On one loop of Tetratricopeptide repeat group 5 domain-containing protein, the target here, sits an arginine whose positive charge can attract an acidic partner, accept a hydrogen bond partner, or lie flat against a greasy side chain. Around it are helices that mix nonpolar residues with a few glutamates. The binder is a nanobody, which meets this surface with its three CDR loops. Structures and binding outcomes alike are computed from models of the two proteins together; neither is measured.

Target sequence: MTTPEWEARLAAVWASIDERDATDFRQAITDVTAELPDGDPDGTFERAAAFDSTGSSDLAIPLYERALAAGLTGERRRRAVIQMASSLRNLGRSPESVALLTVELAAGSDHLDDAVKTVLALALTDVGREREAVAIAVGALARHLPRYQRSMANYARLLVESDIEEEPESPMRTLSPSHPDPSAEV

Starting nanobody: QVQLQESGGGLVQAGGSLRLSCAVSGSFFKVLFYDWYRQAPGKQRELVASLGVLGFTDYADSVKGRFTITRDNAKNTVYLQMNSLKPEDTAVYYCHALVVFTRGPLSSEDYWGQGTQVTVSS

Co-folded model of the target and the binder:
């Protein structure tokens, strides 16, 4: 667990990103994260983010994976998934991005949910699933509209619901799916 | 490694029904998407039905209302229920899956079945 003092030093290094070249910035992040124990997931995350922010998405991805495997938690965990998914897209690995973000979308709810949905929509487009991409993007946008929130959320949902061929002889049915088939794992 | 095995093809009279199955076998994977394609002699392979991560299904116009794609995640199996079959549905049907591996470094791969023949006689 990091301290407020360490977080303040880290923030100062991040604030300097435009004042340093990429190698100097990554070294400054390495130096401040070296204050943490070897393998610390927060330190590993910050080193990954430094590569990502300085144009080296290919080097960031293994570090994001390591940070997550080391038990990264909290907002950094959410950011690691989102940022790794975006880096995967940048490298033409959009199927892996979709897989990560689909799992993450099912995992919880916080202020980053719309970031998850936005990157997922972009990645779905890259793999040729544009209707699903529009559904997730419009669904995420709906609650931010000044009006039409309910109708737009409904239209987004209907884009991905199949036409259901109802049996004409059963006008009322009670369906009780005891074992729903989860599709969230990717 | 992952393998796809199609079954359920055969000869059927016009107006009849068939159910194709495609079982995906292997270890430490998840299927991201399932598709069914078909190829009639002398024609290009065409998408018939697809099933995406969000549960979206899509169908070629020529099969809408007659074909239904479904899945059983416990068996890693996708199905194509084909009703009201017409002679123009005669083709080799191919299963396609995009797979993400759940052990080791994150990676993905496309897999195709060998195809199963569907013949609709008049």

Residues are numbered sequentially along each chain. The arginine is target Arg129. In the starting model, binder Asp35 in CDR1 forms a salt bridge with it, Ser50 in CDR2 hydrogen-bonds to it, and Phe33 in CDR1 packs against it and Val127. Phe56 in CDR2 lies over target Arg131, Glu132, Leu159 and Val160. CDR3 covers the helix that begins near Pro95: Leu98 meets Pro95, Val100 meets Ala99, and Leu106 and Ser108 both engage Glu96. This design is the first incumbent.

The first variant carries K30L and L32I in CDR1 and D58K in CDR2. In the incumbent, Lys30 lies against target Val186, Leu32 contacts Pro95, Val98 and Val186, and Asp58 has no steady contact. The variant is predicted to stabilize the complex, and all three mutations are carried forward. Leu30 now packs on Ala99 and Ile32 on Val98 and Ala99, while Lys58 still touches nothing steadily. The pose shifts, and the Asp35 salt bridge with Arg129 is lost. Replacing a charged side chain with a nonpolar one at position 30 plausibly suits Ala99, though the three mutations are not separated.

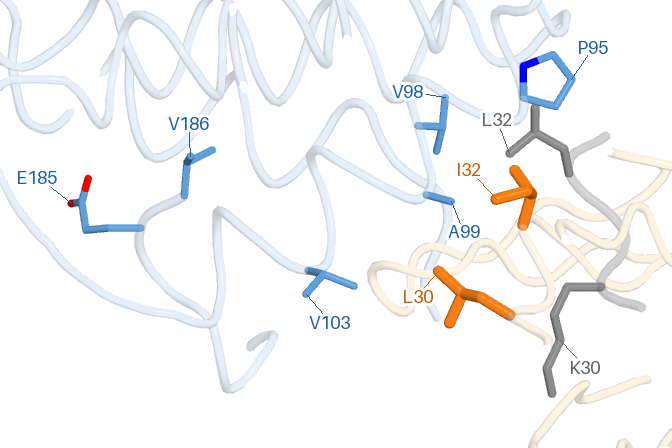
K30L and L32I beside target Pro95, Val98, Ala99 and Val186, with the old side chains gray, the new ones orange and the target blue. Throughout, dashed lines are the polar contacts of just the one model drawn; the description keeps to bonds found in a majority of the models.

The next variant pairs S50Q in CDR2 with L106Y in CDR3. Ser50 hydrogen-bonds to Arg129; Leu106 makes a backbone hydrogen bond to Arg93 and packs on Glu96. Predicted binding is far weaker, and the incumbent stays. The model finds no reliable placement for the variant, so no new contacts can be read. Both replacements are bulkier than what they replace, which may be hard to fit, but the pair leaves open which one matters.

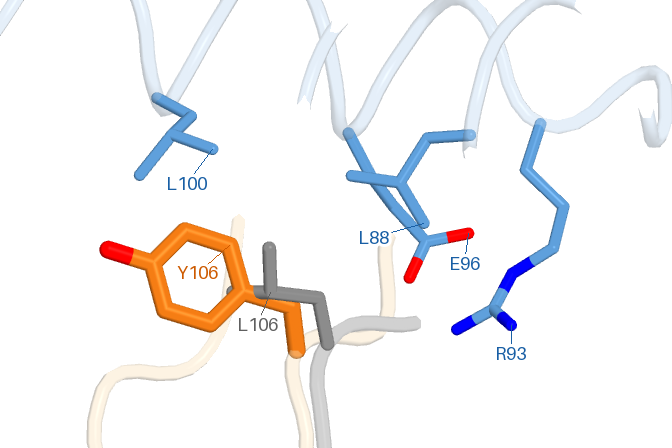
L106Y beside target Leu88, Arg93, Glu96 and Leu100.

Another variant brings together L54I and Y59K in CDR2 and L106V in CDR3. Leu54 packs on target Ile136, Tyr59 has no steady contact, and Leu106 holds Arg93 through its backbone and rests on Glu96. This one ranks far worse than the incumbent, which is retained. The modeled interface is too uncertain to interpret, and although two of the mutations are conservative, nothing here shows which of the three is responsible.

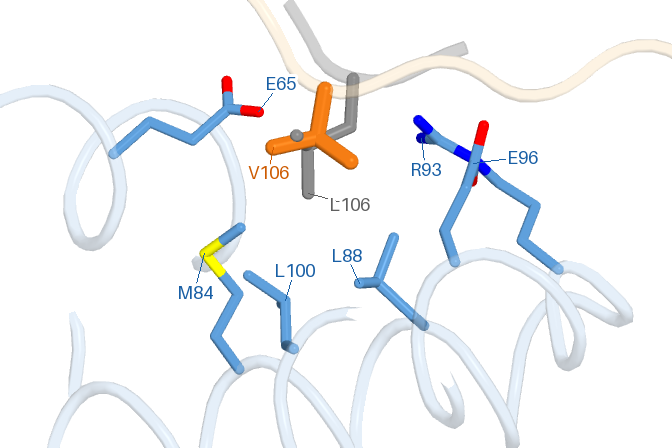
L106V beside target Glu65, Arg93, Glu96 and Leu100.

T57V in CDR2 and V100N in CDR3 come next. Thr57 only grazes target Val160, whereas Val100 packs on Pro95, Glu96 and Ala99. Predicted affinity decreases sharply and the incumbent is unchanged. No trustworthy pose emerges. Asparagine is polar where valine had been nonpolar, a likely mismatch with Pro95 and Ala99, but T57V is present too.

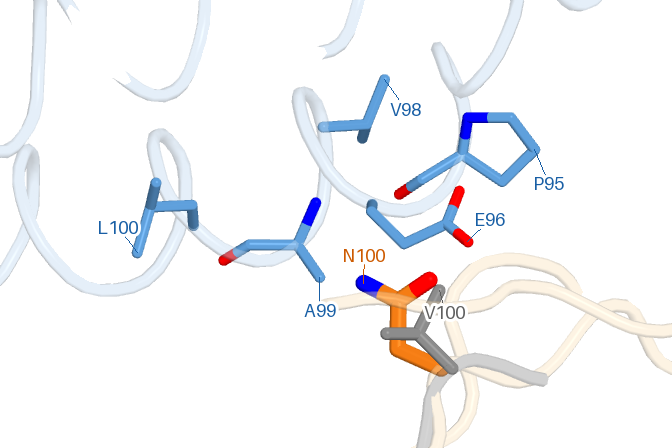
V100N laid onto the incumbent's pose, beside target Pro95, Glu96 and Ala99.

The following variant joins F56A in CDR2 to S107E and S108N in CDR3. Phe56 packs on Glu132 and Val160, Ser107 makes only slight contact with Glu96, and Ser108 packs on Pro95 while its backbone hydrogen-bonds to Glu96. The combination is predicted to destabilize the complex severely; the incumbent stands. Its binding mode is left unresolved. Alanine removes most of the Phe56 side chain, and S107E sets a negative charge near another, so either could contribute.

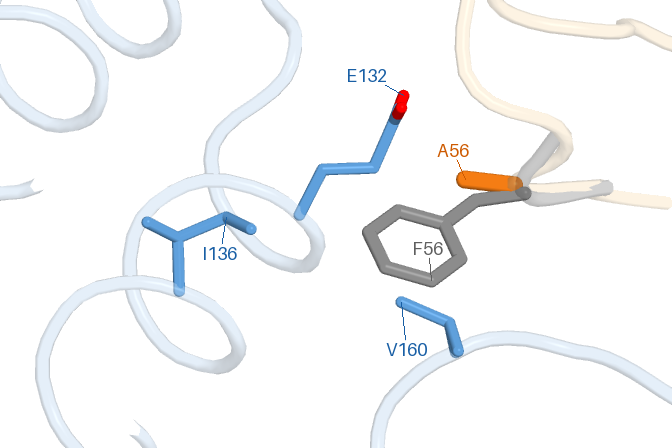
F56A laid onto the incumbent's pose, beside target Glu132, Ile136 and Val160.

F33L, L54F and S107N are then combined. Phe33 packs on Arg129, Leu54 on Ile136, and Ser107 lies at the edge of Glu96. Against the incumbent, predicted binding is much weaker, so none of the three is kept. The model does not settle on an arrangement, and the contacts offer no explanation: leucine and phenylalanine are both nonpolar, and the mutations cannot be told apart.

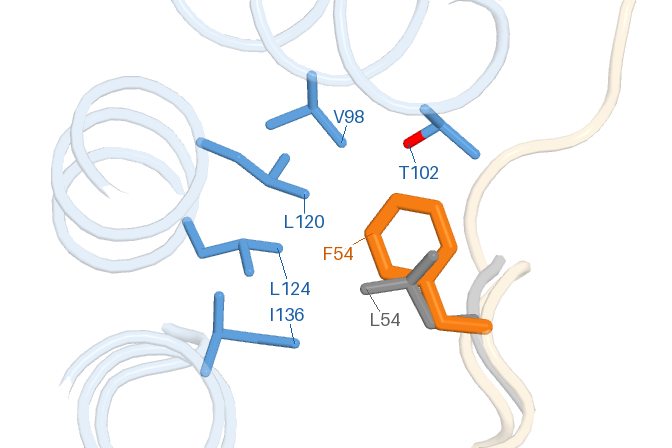
L54F laid onto the incumbent's pose, beside target Thr102, Leu120, Leu124 and Ile136.

V100N returns in another variant, this time with S50H. Ser50 supplies the hydrogen bond to Arg129, and Val100 covers Pro95, Glu96 and Ala99. The variant ranks far worse and the incumbent remains. Again there is no dependable interface to inspect. The shared V100N fits the idea that a polar side chain is unwelcome against Pro95 and Ala99, yet it has not been examined alone.

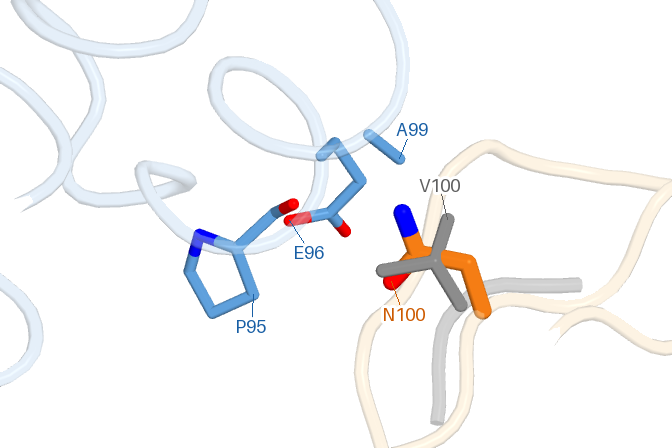
V100N laid onto the incumbent's pose, beside target Pro95, Glu96 and Ala99.

A single mutation follows in CDR3, L98Q. Leu98 has one listed partner, target Pro95. Predicted affinity falls steeply, and Leu98 is retained. The model loses confidence in how the two proteins meet. Because nothing else changes, the loss belongs to this position: glutamine is polar, and probably a poorer match than leucine for nonpolar Pro95.

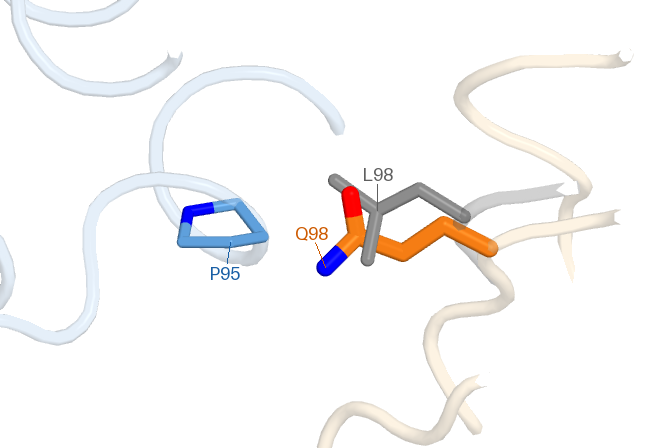
L98Q beside target Pro95.

S108H is also a single mutation in CDR3. Ser108 packs on Pro95, and its backbone hydrogen-bonds to Glu96. The variant is predicted to stabilize the complex and becomes the incumbent, so His108 is carried forward. His108 still meets Pro95, now packs on Glu96 as well, and hydrogen-bonds to that glutamate. The pose shifts, and Val53 gives up its packing on Thr102. Histidine's larger, polar ring likely serves this mixed patch better than the small serine.

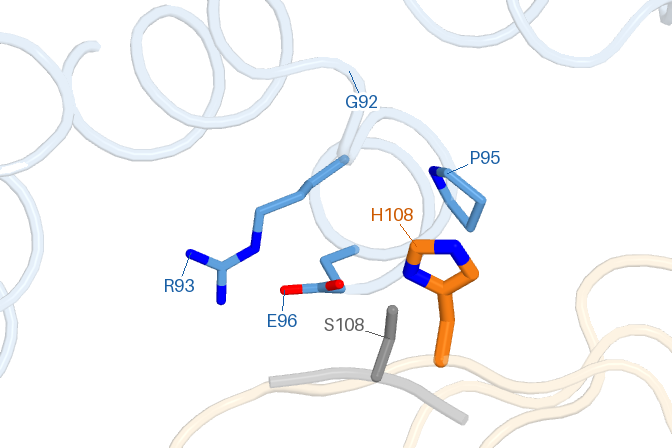
S108H beside target Arg93, Pro95 and Glu96.

In CDR2, F56P is made alone. Phe56 forms a backbone hydrogen bond to Arg129 and packs on Arg131 and Glu132. Predicted binding is far weaker than the incumbent's, and Phe56 stays. Here the model does give a pose: Pro56 keeps the backbone hydrogen bond and packs on Glu132 and Val160, while Lys58 gains a hydrogen bond to the backbone of Gly128 but sits near the like-charged Arg129. These contacts do not account for so large a drop; losing the aromatic ring is one possible cause.

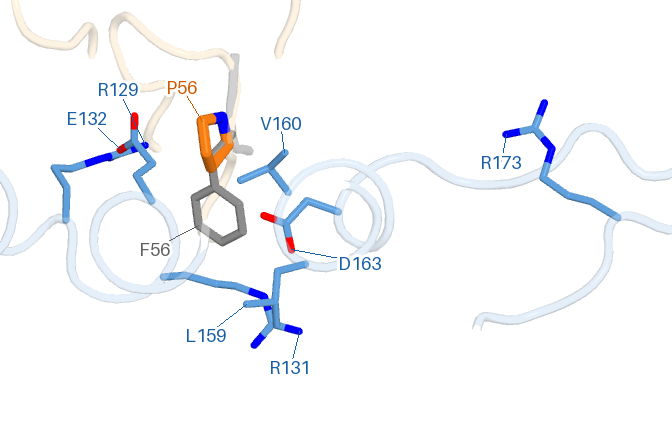
F56P beside target Arg129, Arg131, Glu132 and Val160.

L106Y now appears by itself. Leu106 hydrogen-bonds to Arg93 through its backbone and packs on Glu96. The variant ranks level with the incumbent, which is kept. Tyr106 preserves both interactions and adds packing on Leu100 as the pose shifts. A larger aromatic side chain is evidently tolerated in this background, which casts suspicion on S50Q in the earlier pair, although that pair was built before His108 was present.

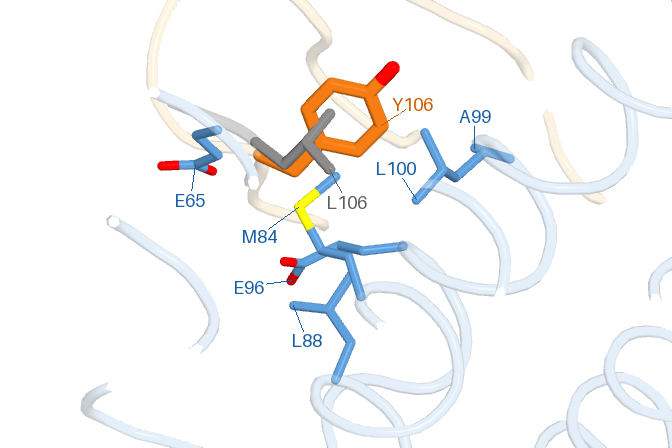
L106Y beside target Glu65, Leu88, Glu96 and Leu100.

The next variant has F33Y in CDR1, T57Y in CDR2 and L106M in CDR3. Phe33 packs on Arg129, Thr57 just reaches Ser162, and Leu106 has its backbone hydrogen bond to Arg93 and its packing on Glu96. Predicted affinity is essentially unchanged, so the incumbent is not replaced. Tyr33 still packs on Arg129, and Met106 adds Leu100. Tyr57 gains far more, with hydrogen bonds to Glu161 and packing on Glu161, Ser162 and Asp163. Elsewhere, Val53 regains Thr102, but Leu54 loses Glu132 and Phe56 loses Arg131. Those losses may offset the gains.

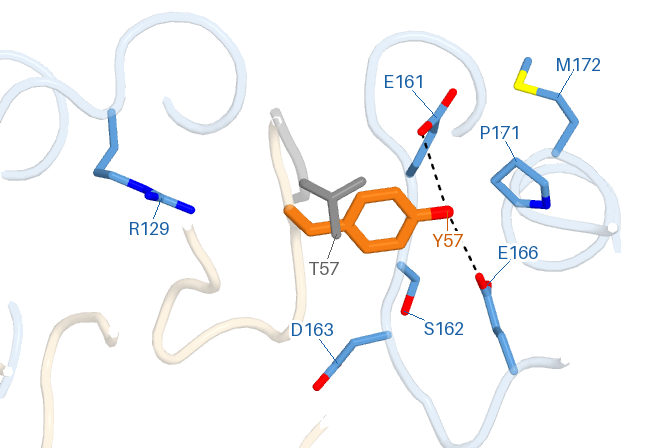
T57Y beside target Arg129, Glu161, Ser162 and Asp163.

F33N in CDR1, L51D in CDR2 and H108R in CDR3 are introduced together. Phe33 packs on Arg129, Leu51 barely meets the same arginine, and His108 packs on Pro95 and Glu96 and hydrogen-bonds to Glu96. The variant is predicted to destabilize the complex greatly, and the incumbent persists. No interface is modeled with confidence. Two nonpolar side chains become polar or charged, which may be costly, but the effects of the three mutations are inseparable.

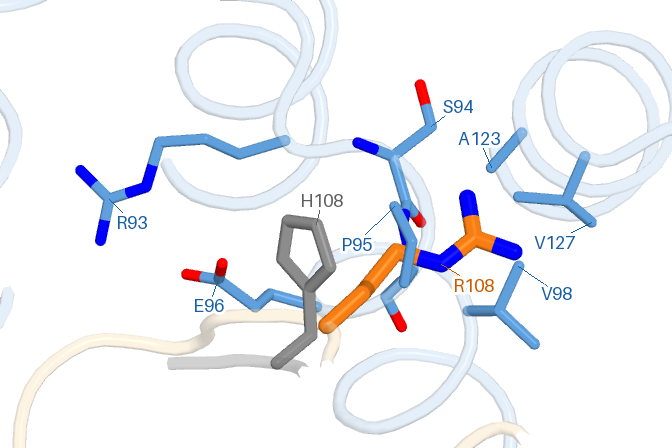
H108R laid onto the incumbent's pose, beside target Arg93, Pro95 and Glu96.

F33I in CDR1 is paired with D110H in CDR3. Phe33 packs on Arg129; Asp110 has no steady target contact. Predicted binding is stronger, and both mutations pass into the new incumbent. Ile33 packs on Val127 as well as Arg129, while His110 still has no steady contact. The pose shifts, Ile32 gains Pro95, and Lys58 now hydrogen-bonds to the backbone of Gly128 despite lying near the like-charged Arg129. Isoleucine's nonpolar side chain plausibly suits Val127, but a contribution from D110H cannot be excluded.

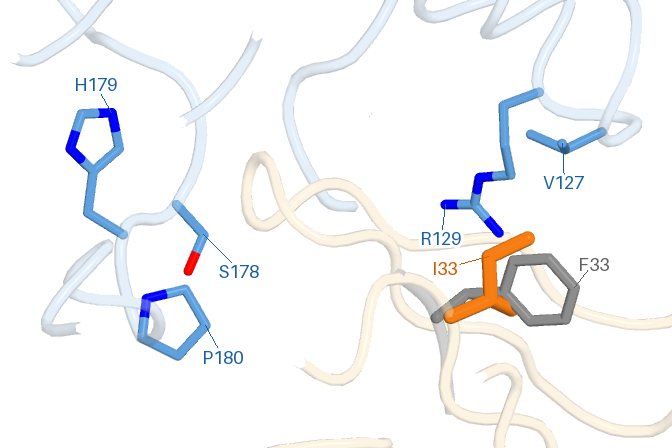
F33I beside target Val127, Arg129 and Pro180.

K58V tests CDR2 alone. Lys58 offers a hydrogen bond to the backbone of Gly128 and a like charge close to Arg129. The variant ranks far worse, and Lys58 is retained. The pose can no longer be assigned with confidence. Valine's side chain cannot form the hydrogen bond, and that loss probably outweighs any relief from the repulsion.

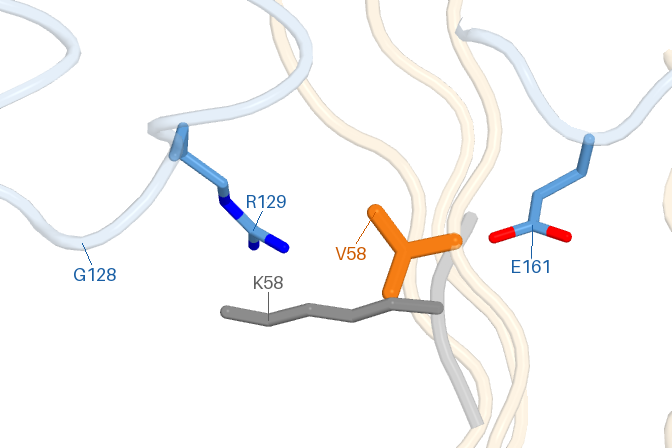
K58V beside target Gly128, Arg129 and Glu161.

Two neighboring CDR2 positions change in the variant with L54F and F56L. Leu54 packs on Ile136; Phe56 has a backbone hydrogen bond to Arg129 and packs on Glu132 and Val160. Predicted affinity decreases, though less drastically than in the collapses above, and the incumbent holds. Phe54 spreads over Leu120, Leu124, Glu132 and Ile136, while Leu56 keeps its backbone hydrogen bond and Glu132 but exchanges Val160 for Arg131. The added contacts at 54 do not explain the decline; the lost ring at 56 might.

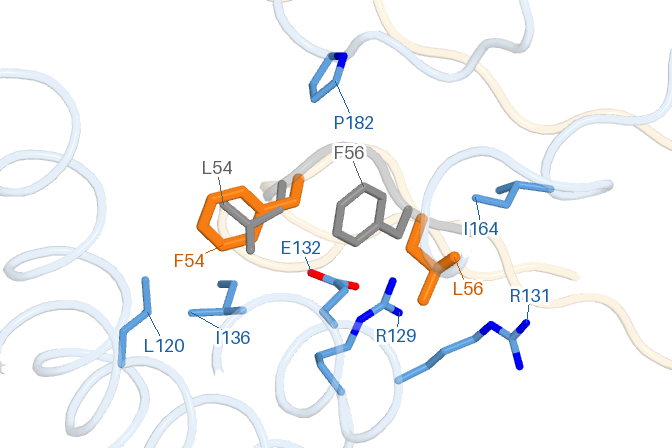
L54F and F56L beside target Arg129, Arg131, Glu132 and Ile136.

L54F is next combined with F56N. The old residues have the same roles: Leu54 on Ile136, and Phe56 on Glu132 and Val160 with its backbone bonded to Arg129. Predicted binding is far weaker, and the incumbent is unaltered. This time the model cannot place the interface reliably. With L54F common to both variants, asparagine at 56 fares worse than leucine, consistent with a need for a nonpolar side chain there.

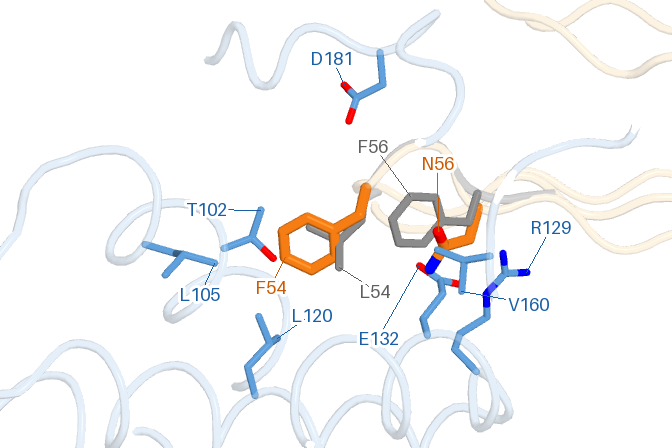
L54F and F56N laid onto the incumbent's pose, beside target Leu120, Arg129, Glu132 and Val160.

L51Q in CDR2 and H108L in CDR3 form another variant. Leu51 has marginal contact with Arg129, and His108 packs on Pro95 and Glu96 while hydrogen-bonding to Glu96. The variant is predicted to destabilize the complex strongly, leaving the incumbent in place. Its pose is too doubtful to read. Leucine's side chain cannot hydrogen-bond to Glu96, a plausible cost, but L51Q may share the blame.

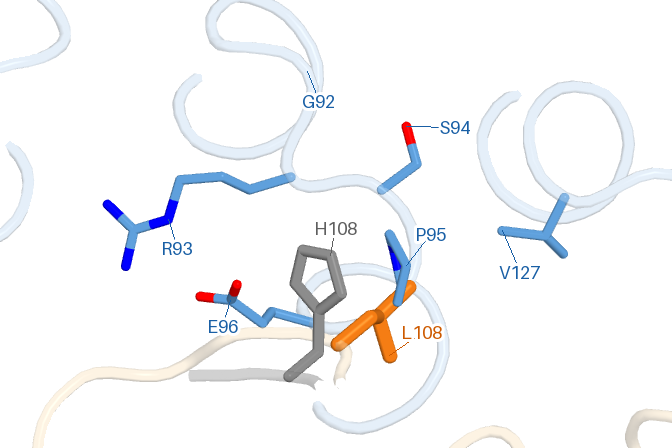
H108L laid onto the incumbent's pose, beside target Arg93, Pro95 and Glu96.

The overall best is therefore the variant that introduced F33I and D110H, which also carries K30L, L32I, D58K and S108H. It ranks far better than the starting nanobody, and its interface is modeled with confidence.

Final nanobody: QVQLQESGGGLVQAGGSLRLSCAVSGSFFLVIIYDWYRQAPGKQRELVASLGVLGFTKYADSVKGRFTITRDNAKNTVYLQMNSLKPEDTAVYYCHALVVFTRGPLSHEHYWGQGTQVTVSS

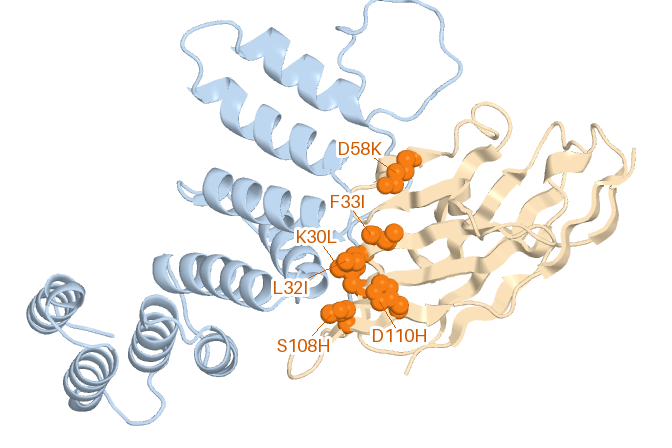
The whole final complex, with the target in pale blue, the binder in pale orange, and the side chains that differ from the start as orange spheres.

Taken together, the predictions favor a binder that lays nonpolar side chains along Pro95, Val98 and Ala99 and reserves polar groups for particular partners. Leu98 is the clearest nonpolar requirement, since glutamine alone undoes the predicted complex. Val100 probably belongs with it, though asparagine was seen there only in company. In CDR1, leucine at 30 and isoleucine at 32 and 33 fit the same pattern, but each arrived alongside other mutations. Tyrosine at 33 is tolerated within a neutral combination, whereas leucine and asparagine occur there only in combinations that fail.

At 108, histidine is favored over serine beside Pro95 and Glu96; asparagine, arginine and leucine all appear in much weaker variants, none of them in isolation. Position 106 is more forgiving: tyrosine is neutral alone and methionine is neutral in combination, while the backbone hydrogen bond to Arg93 persists in both. Around Arg129, the predictions favor keeping Lys58 for its bond to Gly128 and an aromatic Phe56 over Glu132 and Val160. Ser50 is best left as it is, because both larger polar replacements accompany steep losses, although neither was isolated. Leu54 also merits caution, since every combination that changes it ranks worse. The main things to avoid are polar side chains against Pro95, loss of the ring at 56, and loss of the hydrogen-bonding side chain at 58.